Designing a minibinder against a Kocuria UspA domain protein

The binder covers a surface of the UspA domain-containing protein from Kocuria made up of the target's last strand, the helix and loop leading into it, part of a neighbouring strand, and a helix near the start of the chain.

Target sequence: MSAPSDQRILVGVDGSEASQEALRLGARLAQALGAPLEAMACAGDPTVLDSDLLIDDEALRAGYRRMLTGTVEAVFGDHVPENLTLTVTNGRPAGRLITESETAQLLVLGRRGRSGLLGSLGSVSNACVAYAHCPVIVVRG

Starting binder, 92 residues: DDVEFEVGDDHIMIRITVDDDGKKLVIYFAISRPLVKRLRKKPNIKISPEFLEKIFDIILDYILPENSKNRKKAEKFFKQLLELFEFYKDIQ

The binder pairs its third strand with the target's last strand and lays two helices alongside. No experiment stands behind what follows: structures and outcomes are all computed. Each mutant is made from the parent sequence, meaning the best binder so far, and compared with it.

What does D10L+A30E do? The binder's loop residue Asp10 touches target Ala130, while Ala30, in the pairing strand, rests on target Val129 and shares a backbone hydrogen bond with Val136. The predicted loss is large, and the binder has no reliable placement. Glutamate may be too big and polar for the alanine's spot, though either change could be responsible.

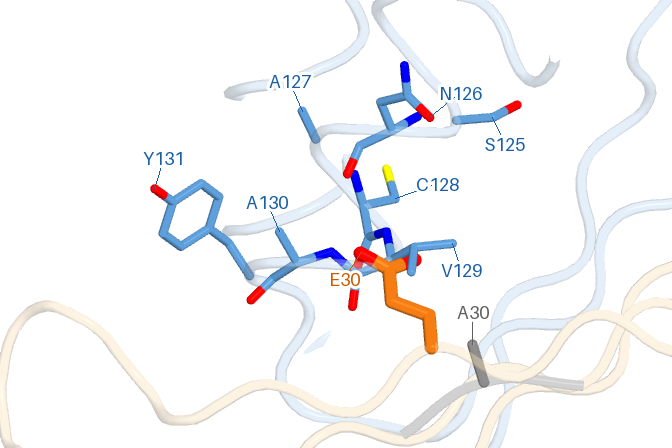
A30E laid onto the parent's pose near target Val129 and Ala130, with the old side chain gray, the new one orange and target residues blue. Here and below, any dashes link polar atoms that lie close in one sampled model; the text goes by what most predictions agree on, which may be fewer bonds.

How does Y28L+A30R+I55T fare? Along the strand from Ala30, binder Tyr28 contacts target Leu121 and Val138, and Ile55 in the second helix meets target Leu29, Leu33 and Leu106. This mutant scores far below the parent sequence. Contacts with target Leu121, Leu33 and Ala130 disappear, as does the backbone bond to Val136, suggesting that the long arginine pries the strands apart.

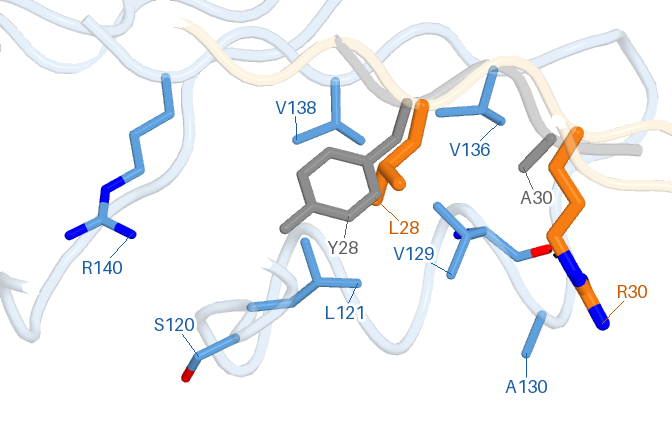
Y28L and A30R with target Leu121, Val129, Val136 and Val138.

What about K46R+F51M+I58V? The binder's loop residue Lys46 touches target Gln7. In the second helix, Phe51 meets target Leu33 and Gln105, and Ile58 meets target Arg28, Leu29 and Ala32. The prediction is about level, and the parent sequence stays. Arg46 hydrogen-bonds to the target backbone at Glu102, Ala104 and His133, perhaps offsetting the Leu33 and Ala32 contacts that the smaller side chains give up.

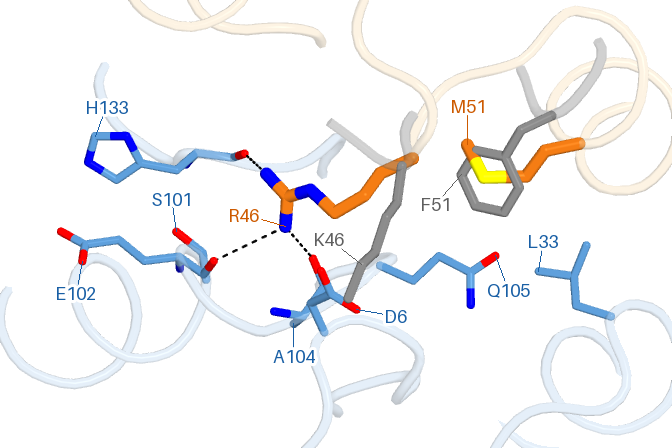
K46R and F51M with target Leu33, Glu102, Gln105 and His133.

What follows from R15E+A30N+Y62W? Besides Ala30, this alters Arg15, which lies in the second strand without steady target contact, and Tyr62, which leans from the second helix onto target Leu25 and Arg28. A large predicted loss follows, with no dependable complex. Asparagine may crowd the strand pairing, but its effect is not isolated.

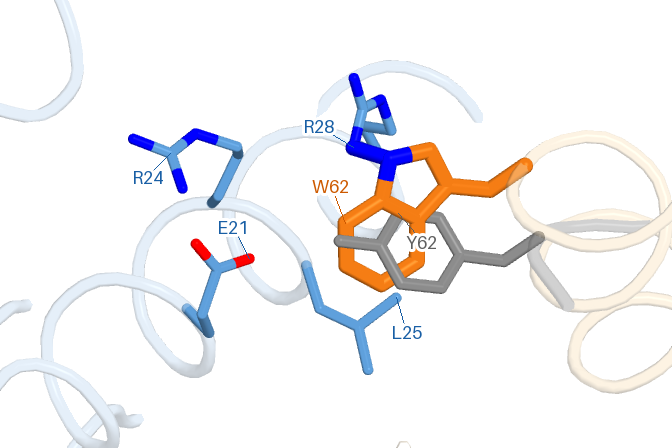
Y62W with target Glu21, Arg24, Leu25 and Arg28.

Where does M13Y+A30D land? Met13, in the binder's second strand, grazes the same target Val129 that Ala30 rests on. The mutant lands far below the parent sequence and cannot be placed with confidence. An added ring and a charge probably fit poorly around this nonpolar valine.

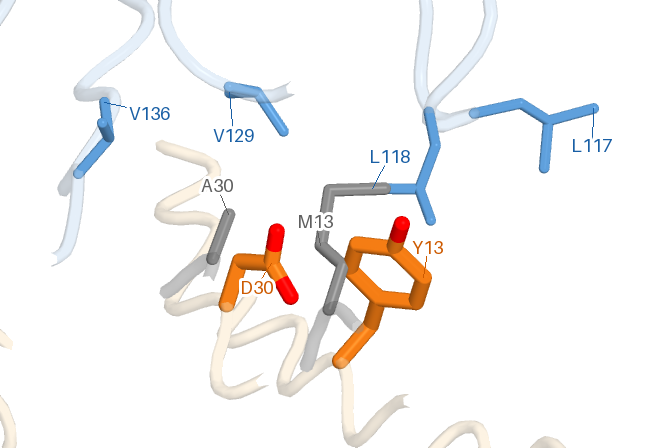
A30D and M13Y with target Leu118, Val129 and Val136.

What happens with F29M+L52M? Binder Phe29, in the pairing strand, and Leu52, in the second helix, both press on target Pro135. The result is a large predicted loss. Met52 keeps the proline contact, but Met29 only brushes target Val136 and Ile137. A flat aromatic ring may cover proline better than a flexible chain does.

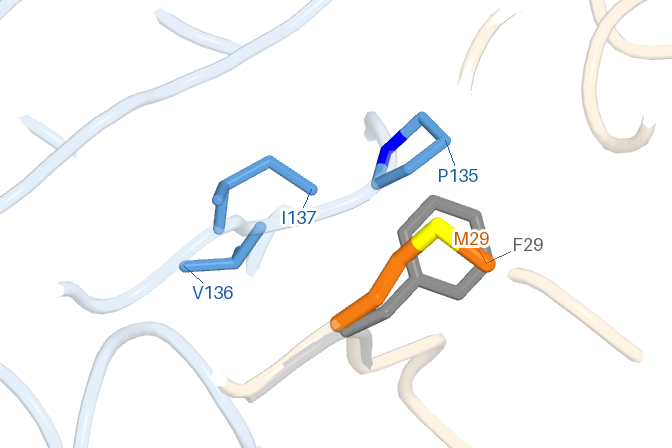
F29M with target Pro135, Val136 and Ile137.

How does H11M+S32L+F51Q compare? Binder His11, in the second strand, touches target Val129. Ser32, in the pairing strand, meets target Ala130 and Tyr131 and bonds to the Ala132 backbone, while Phe51 covers target Leu33 and Gln105. The mutant scores far lower, without a trustworthy pose. Leucine lacks serine's hydroxyl and glutamine lacks a nonpolar ring, and either could matter.

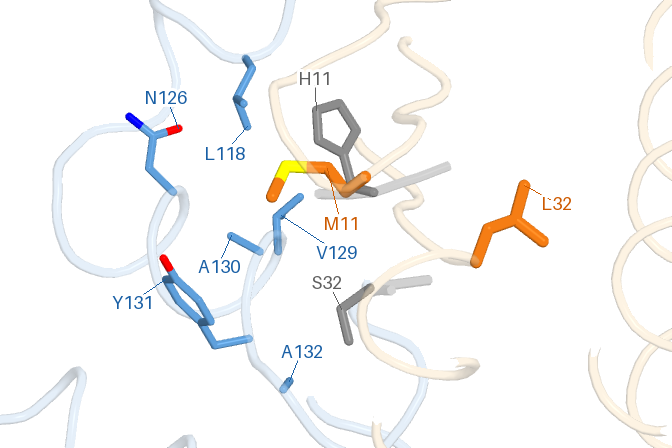
S32L and H11M laid onto the parent's pose near target Val129, Tyr131 and Ala132.

What comes of D10W+R15Q? Of these binder residues, only Asp10 steadily touches the target, at Ala130. The predicted loss is large, and no convincing arrangement emerges. Tryptophan may be too bulky for the loop, or Arg15 may support the binder's own fold.

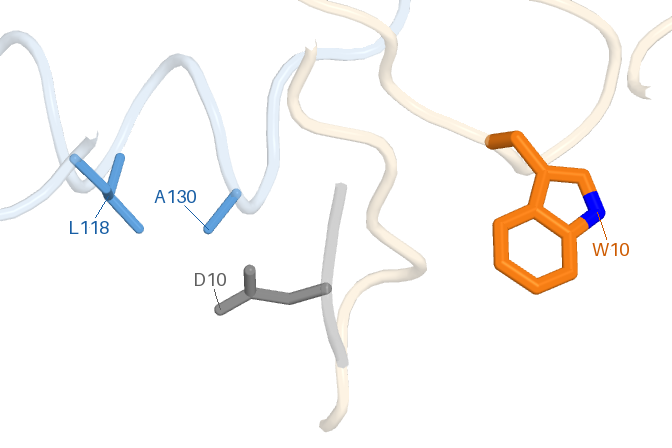
D10W laid onto the parent's pose near target Ala130 and Tyr131.

What is the effect of Y28W+L35F+I55L? Leu35, in the binder's first helix, lies against target His133, Cys134 and Pro135. Tyr28 reaches target Leu121 and Val138, and Ile55 sits among the target's leucines. The mutant falls far below the parent sequence. Trp28 trades target Leu121 for Arg111, Phe35 keeps the same partners, and Leu55 loses target Leu33. The larger rings may fit awkwardly, but no single cause stands out.

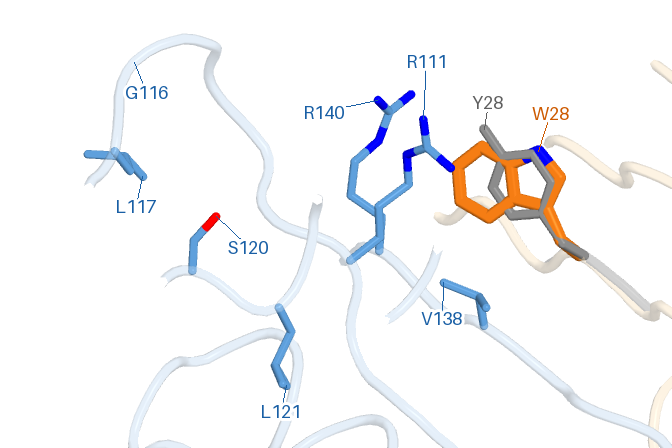
Y28W with target Arg111, Leu121 and Val138.

And E4D+K54G+I58L? Glu4, in the binder's first strand, has no lasting target contact. In the second helix, Lys54 touches target Leu33, and Ile58 spans target Arg28, Leu29 and Ala32. This is a predicted loss. Gly54 offers no contact and Leu58 lets go of target Arg28. Glycine may also loosen the helix.

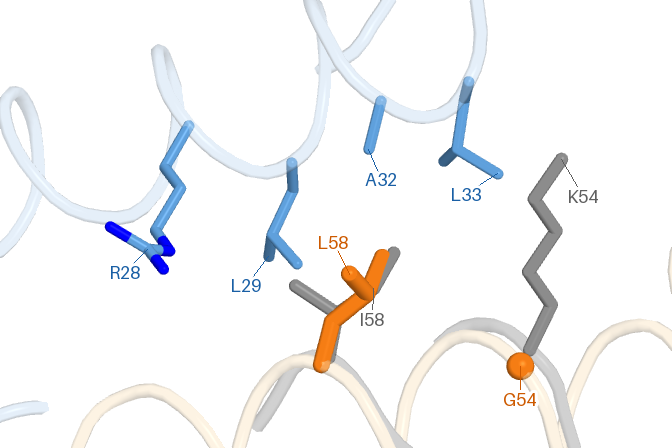
I58L and K54G with target Arg28, Leu29, Ala32 and Leu33.

How does R15Q+K23Q+Y62F turn out? The binder's strand residues Arg15 and Lys23 make no steady contact, whereas Tyr62 rests on target Leu25 and Arg28. It scores far below the parent sequence. Phe62 keeps those partners and adds target Arg24, while target Arg140 shifts its packing from binder Val26 to Tyr28. These contacts do not explain so large a drop.

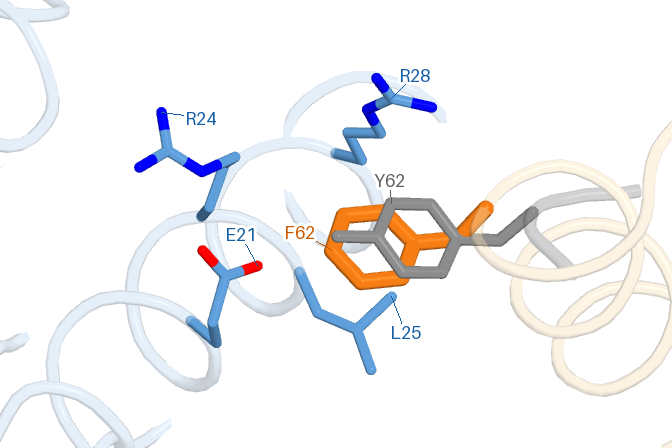
Y62F with target Glu21, Arg24, Leu25 and Arg28.

What does I27V+L35Y bring? Ile27, in the pairing strand, skims target Leu25, Ile137 and Val138, and Leu35 covers the target loop from His133 to Pro135. It brings a predicted loss. Val27 touches only lightly and Tyr35 stays on the loop, but binder Arg38 moves its hydrogen bond from target His133 to the Glu102 backbone. The bigger ring may be nudging its neighbours.

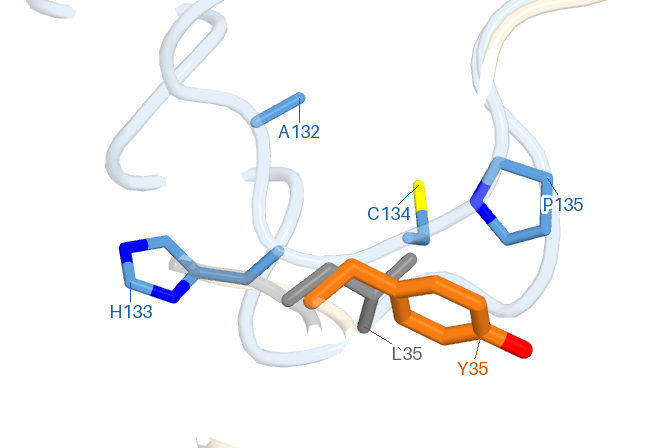
L35Y with target His133, Cys134 and Pro135.

Where does R15Y+R38H stand? Binder Arg15 has no regular target partner, but Arg38, in the first helix, lies against target His133 and hydrogen-bonds to it. The predicted loss is large. Neither new residue holds a contact. Histidine is probably too short to reach, although replacing Arg15 may also carry a cost.

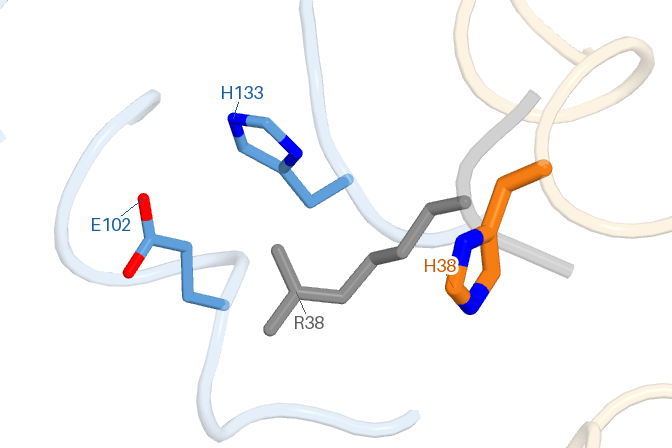
R38H with target Glu102 and His133.

What happens under E4W+D10M+I59Y? Binder Glu4 lacks a steady contact, Asp10 touches target Ala130, and Ile59, in the second helix, meets target Ile137. The mutant scores far below the parent sequence, and its position on the target is uncertain. Extra bulk at position 10 or 59 plausibly obstructs the fit.

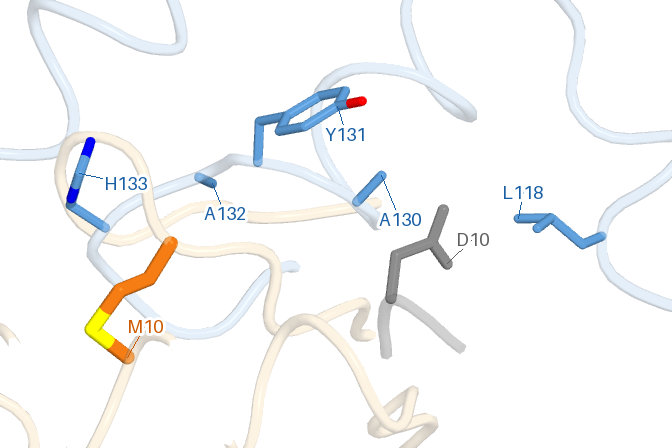
D10M laid onto the parent's pose near target Ala130 and Tyr131.

How about D10L+R38T+F51H? The old residues touch target Ala130, His133, and Leu33 with Gln105, respectively. A large predicted loss results, with no reliable binding geometry. Separate parts of the interface are altered together, so the cause cannot be assigned.

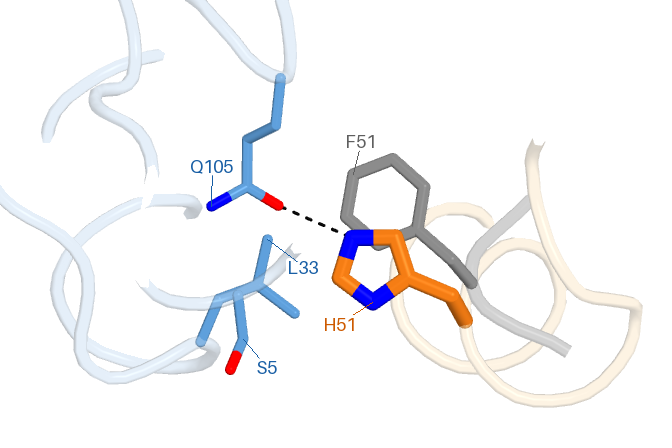
F51H with target Ser5, Leu33 and Gln105.

What does I55V+P65E do? Binder Ile55 contacts target Leu29, Leu33 and Leu106, while Pro65 sits in a loop without steady contact. This is a predicted gain, and both changes enter the parent sequence. Val55 keeps only target Leu106, binder Ile27 settles onto target Val139, and binder Arg38 loses its hydrogen bond to target His133. The contacts offer no clear explanation. Valine, smaller than leucine and less polar than threonine, may seat the helix better, or Glu65 may help indirectly.

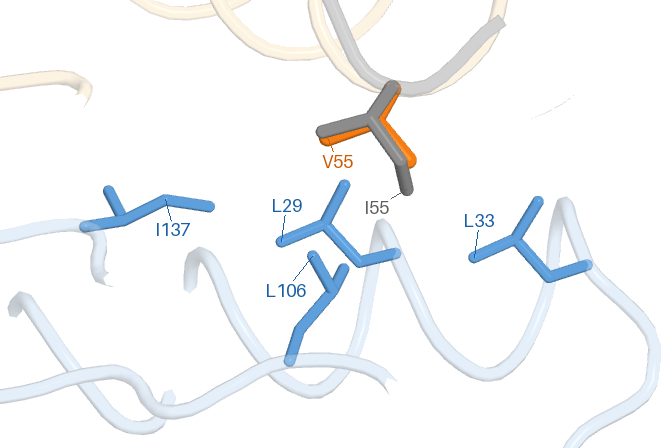
I55V with target Leu29, Leu33, Leu106 and Ile137.

How does L25S+A30L+I59E fare? The binder's Leu25, in the pairing strand, lightly touches target Glu21 and Val139 through Gly141. Ala30 rests on target Val129, and Ile59 on target Ile137. The mutant scores far below the new parent sequence and has no credible pose. Even a nonpolar replacement may be too large at position 30, and Glu59 would bring charge to a greasy patch.

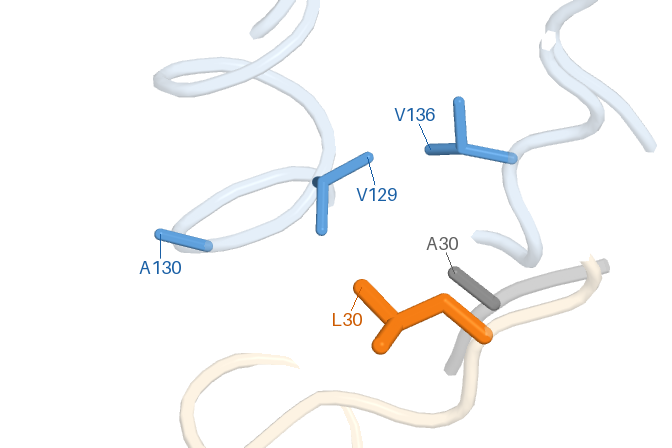
A30L with target Val129, Ala130 and Val136.

What comes of I27L+I59L? Binder Ile27 now contacts target Val139, and Ile59 contacts target Ile137. The mutant roughly ties with the parent sequence and is not carried forward. Leu27 switches to target Ile137, while Leu59 keeps that contact and adds target Leu25 and Leu29. This patch seems to accept nonpolar side chains of similar size.

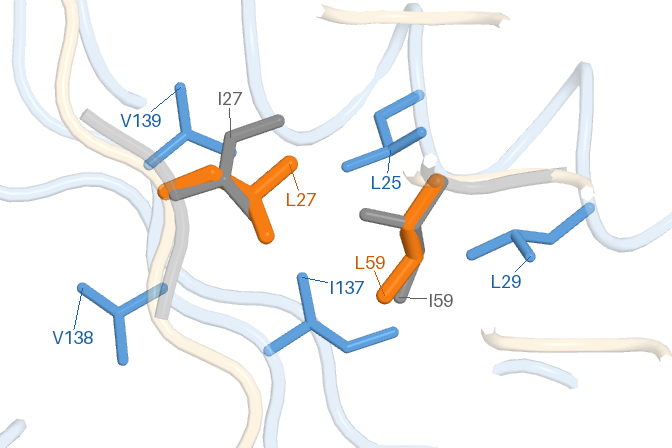
I27L and I59L with target Leu25, Leu29, Ile137 and Val139.

What about D10S+I27V+Y28E? Binder Asp10 touches target Ala130, and Ile27 touches target Val139. In this parent, Tyr28 lies against target Val138 and Arg140 and hydrogen-bonds to both. The mutant scores above the parent sequence and replaces it. Ser10 and Val27 retain their partners, and Glu28 keeps the backbone bond to target Val138 while forming a salt bridge with target Arg111. That charge pair, unavailable to leucine or tryptophan, is a likely contributor, though no mutant tests it alone.

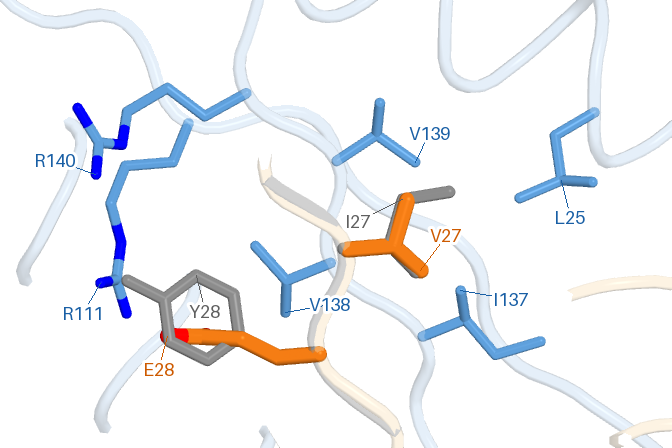
Y28E and I27V with target Arg111, Val138, Val139 and Arg140.

The best design overall carries D10S+I27V+Y28E+I55V+P65E, a large predicted gain over the start.

Final sequence: DDVEFEVGDSHIMIRITVDDDGKKLVVEFAISRPLVKRLRKKPNIKISPEFLEKVFDIILDYILEENSKNRKKAEKFFKQLLELFEFYKDIQ

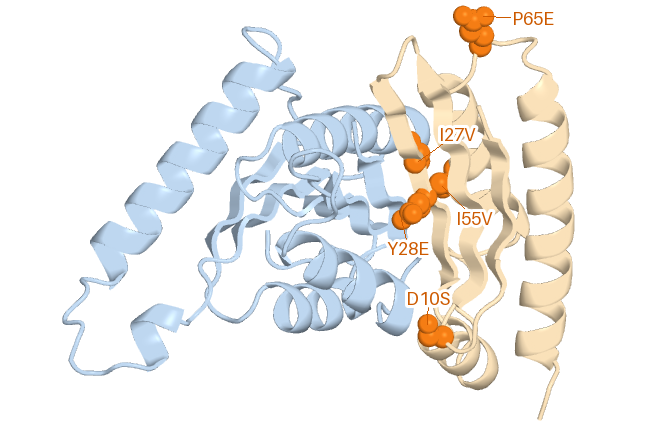
The whole final complex, with the target pale blue, the binder pale orange and side chains that differ from the start as orange spheres.

What does this target want from a binder? Every mutant combines changes, so preferences at single positions are inferences. The predictions favor a strand whose positions 26, 28 and 30 make backbone bonds to target Arg140, Val138 and Val136. Along it, they favor glutamate at 28 facing target Arg111, phenylalanine at 29 over target Pro135, alanine at 30 against target Val129, and serine at 32 bonding to target Ala132.

In the binder's helices, they favor Leu35 and a long Arg38 at the target's His133 loop. Phe51, Val55, medium-sized aliphatic residues at 58 and 59, and Tyr62 cover the target's leucine-rich face and Ile137.

The predictions argue against anything larger than alanine at binder position 30, bulky nonpolar residues at 10, rings at 35, polar residues at 51, and a ring or charge at 59. Binder Arg15 is also best left alone: although it has no steady target contact, every mutant that replaces it shows a large predicted loss.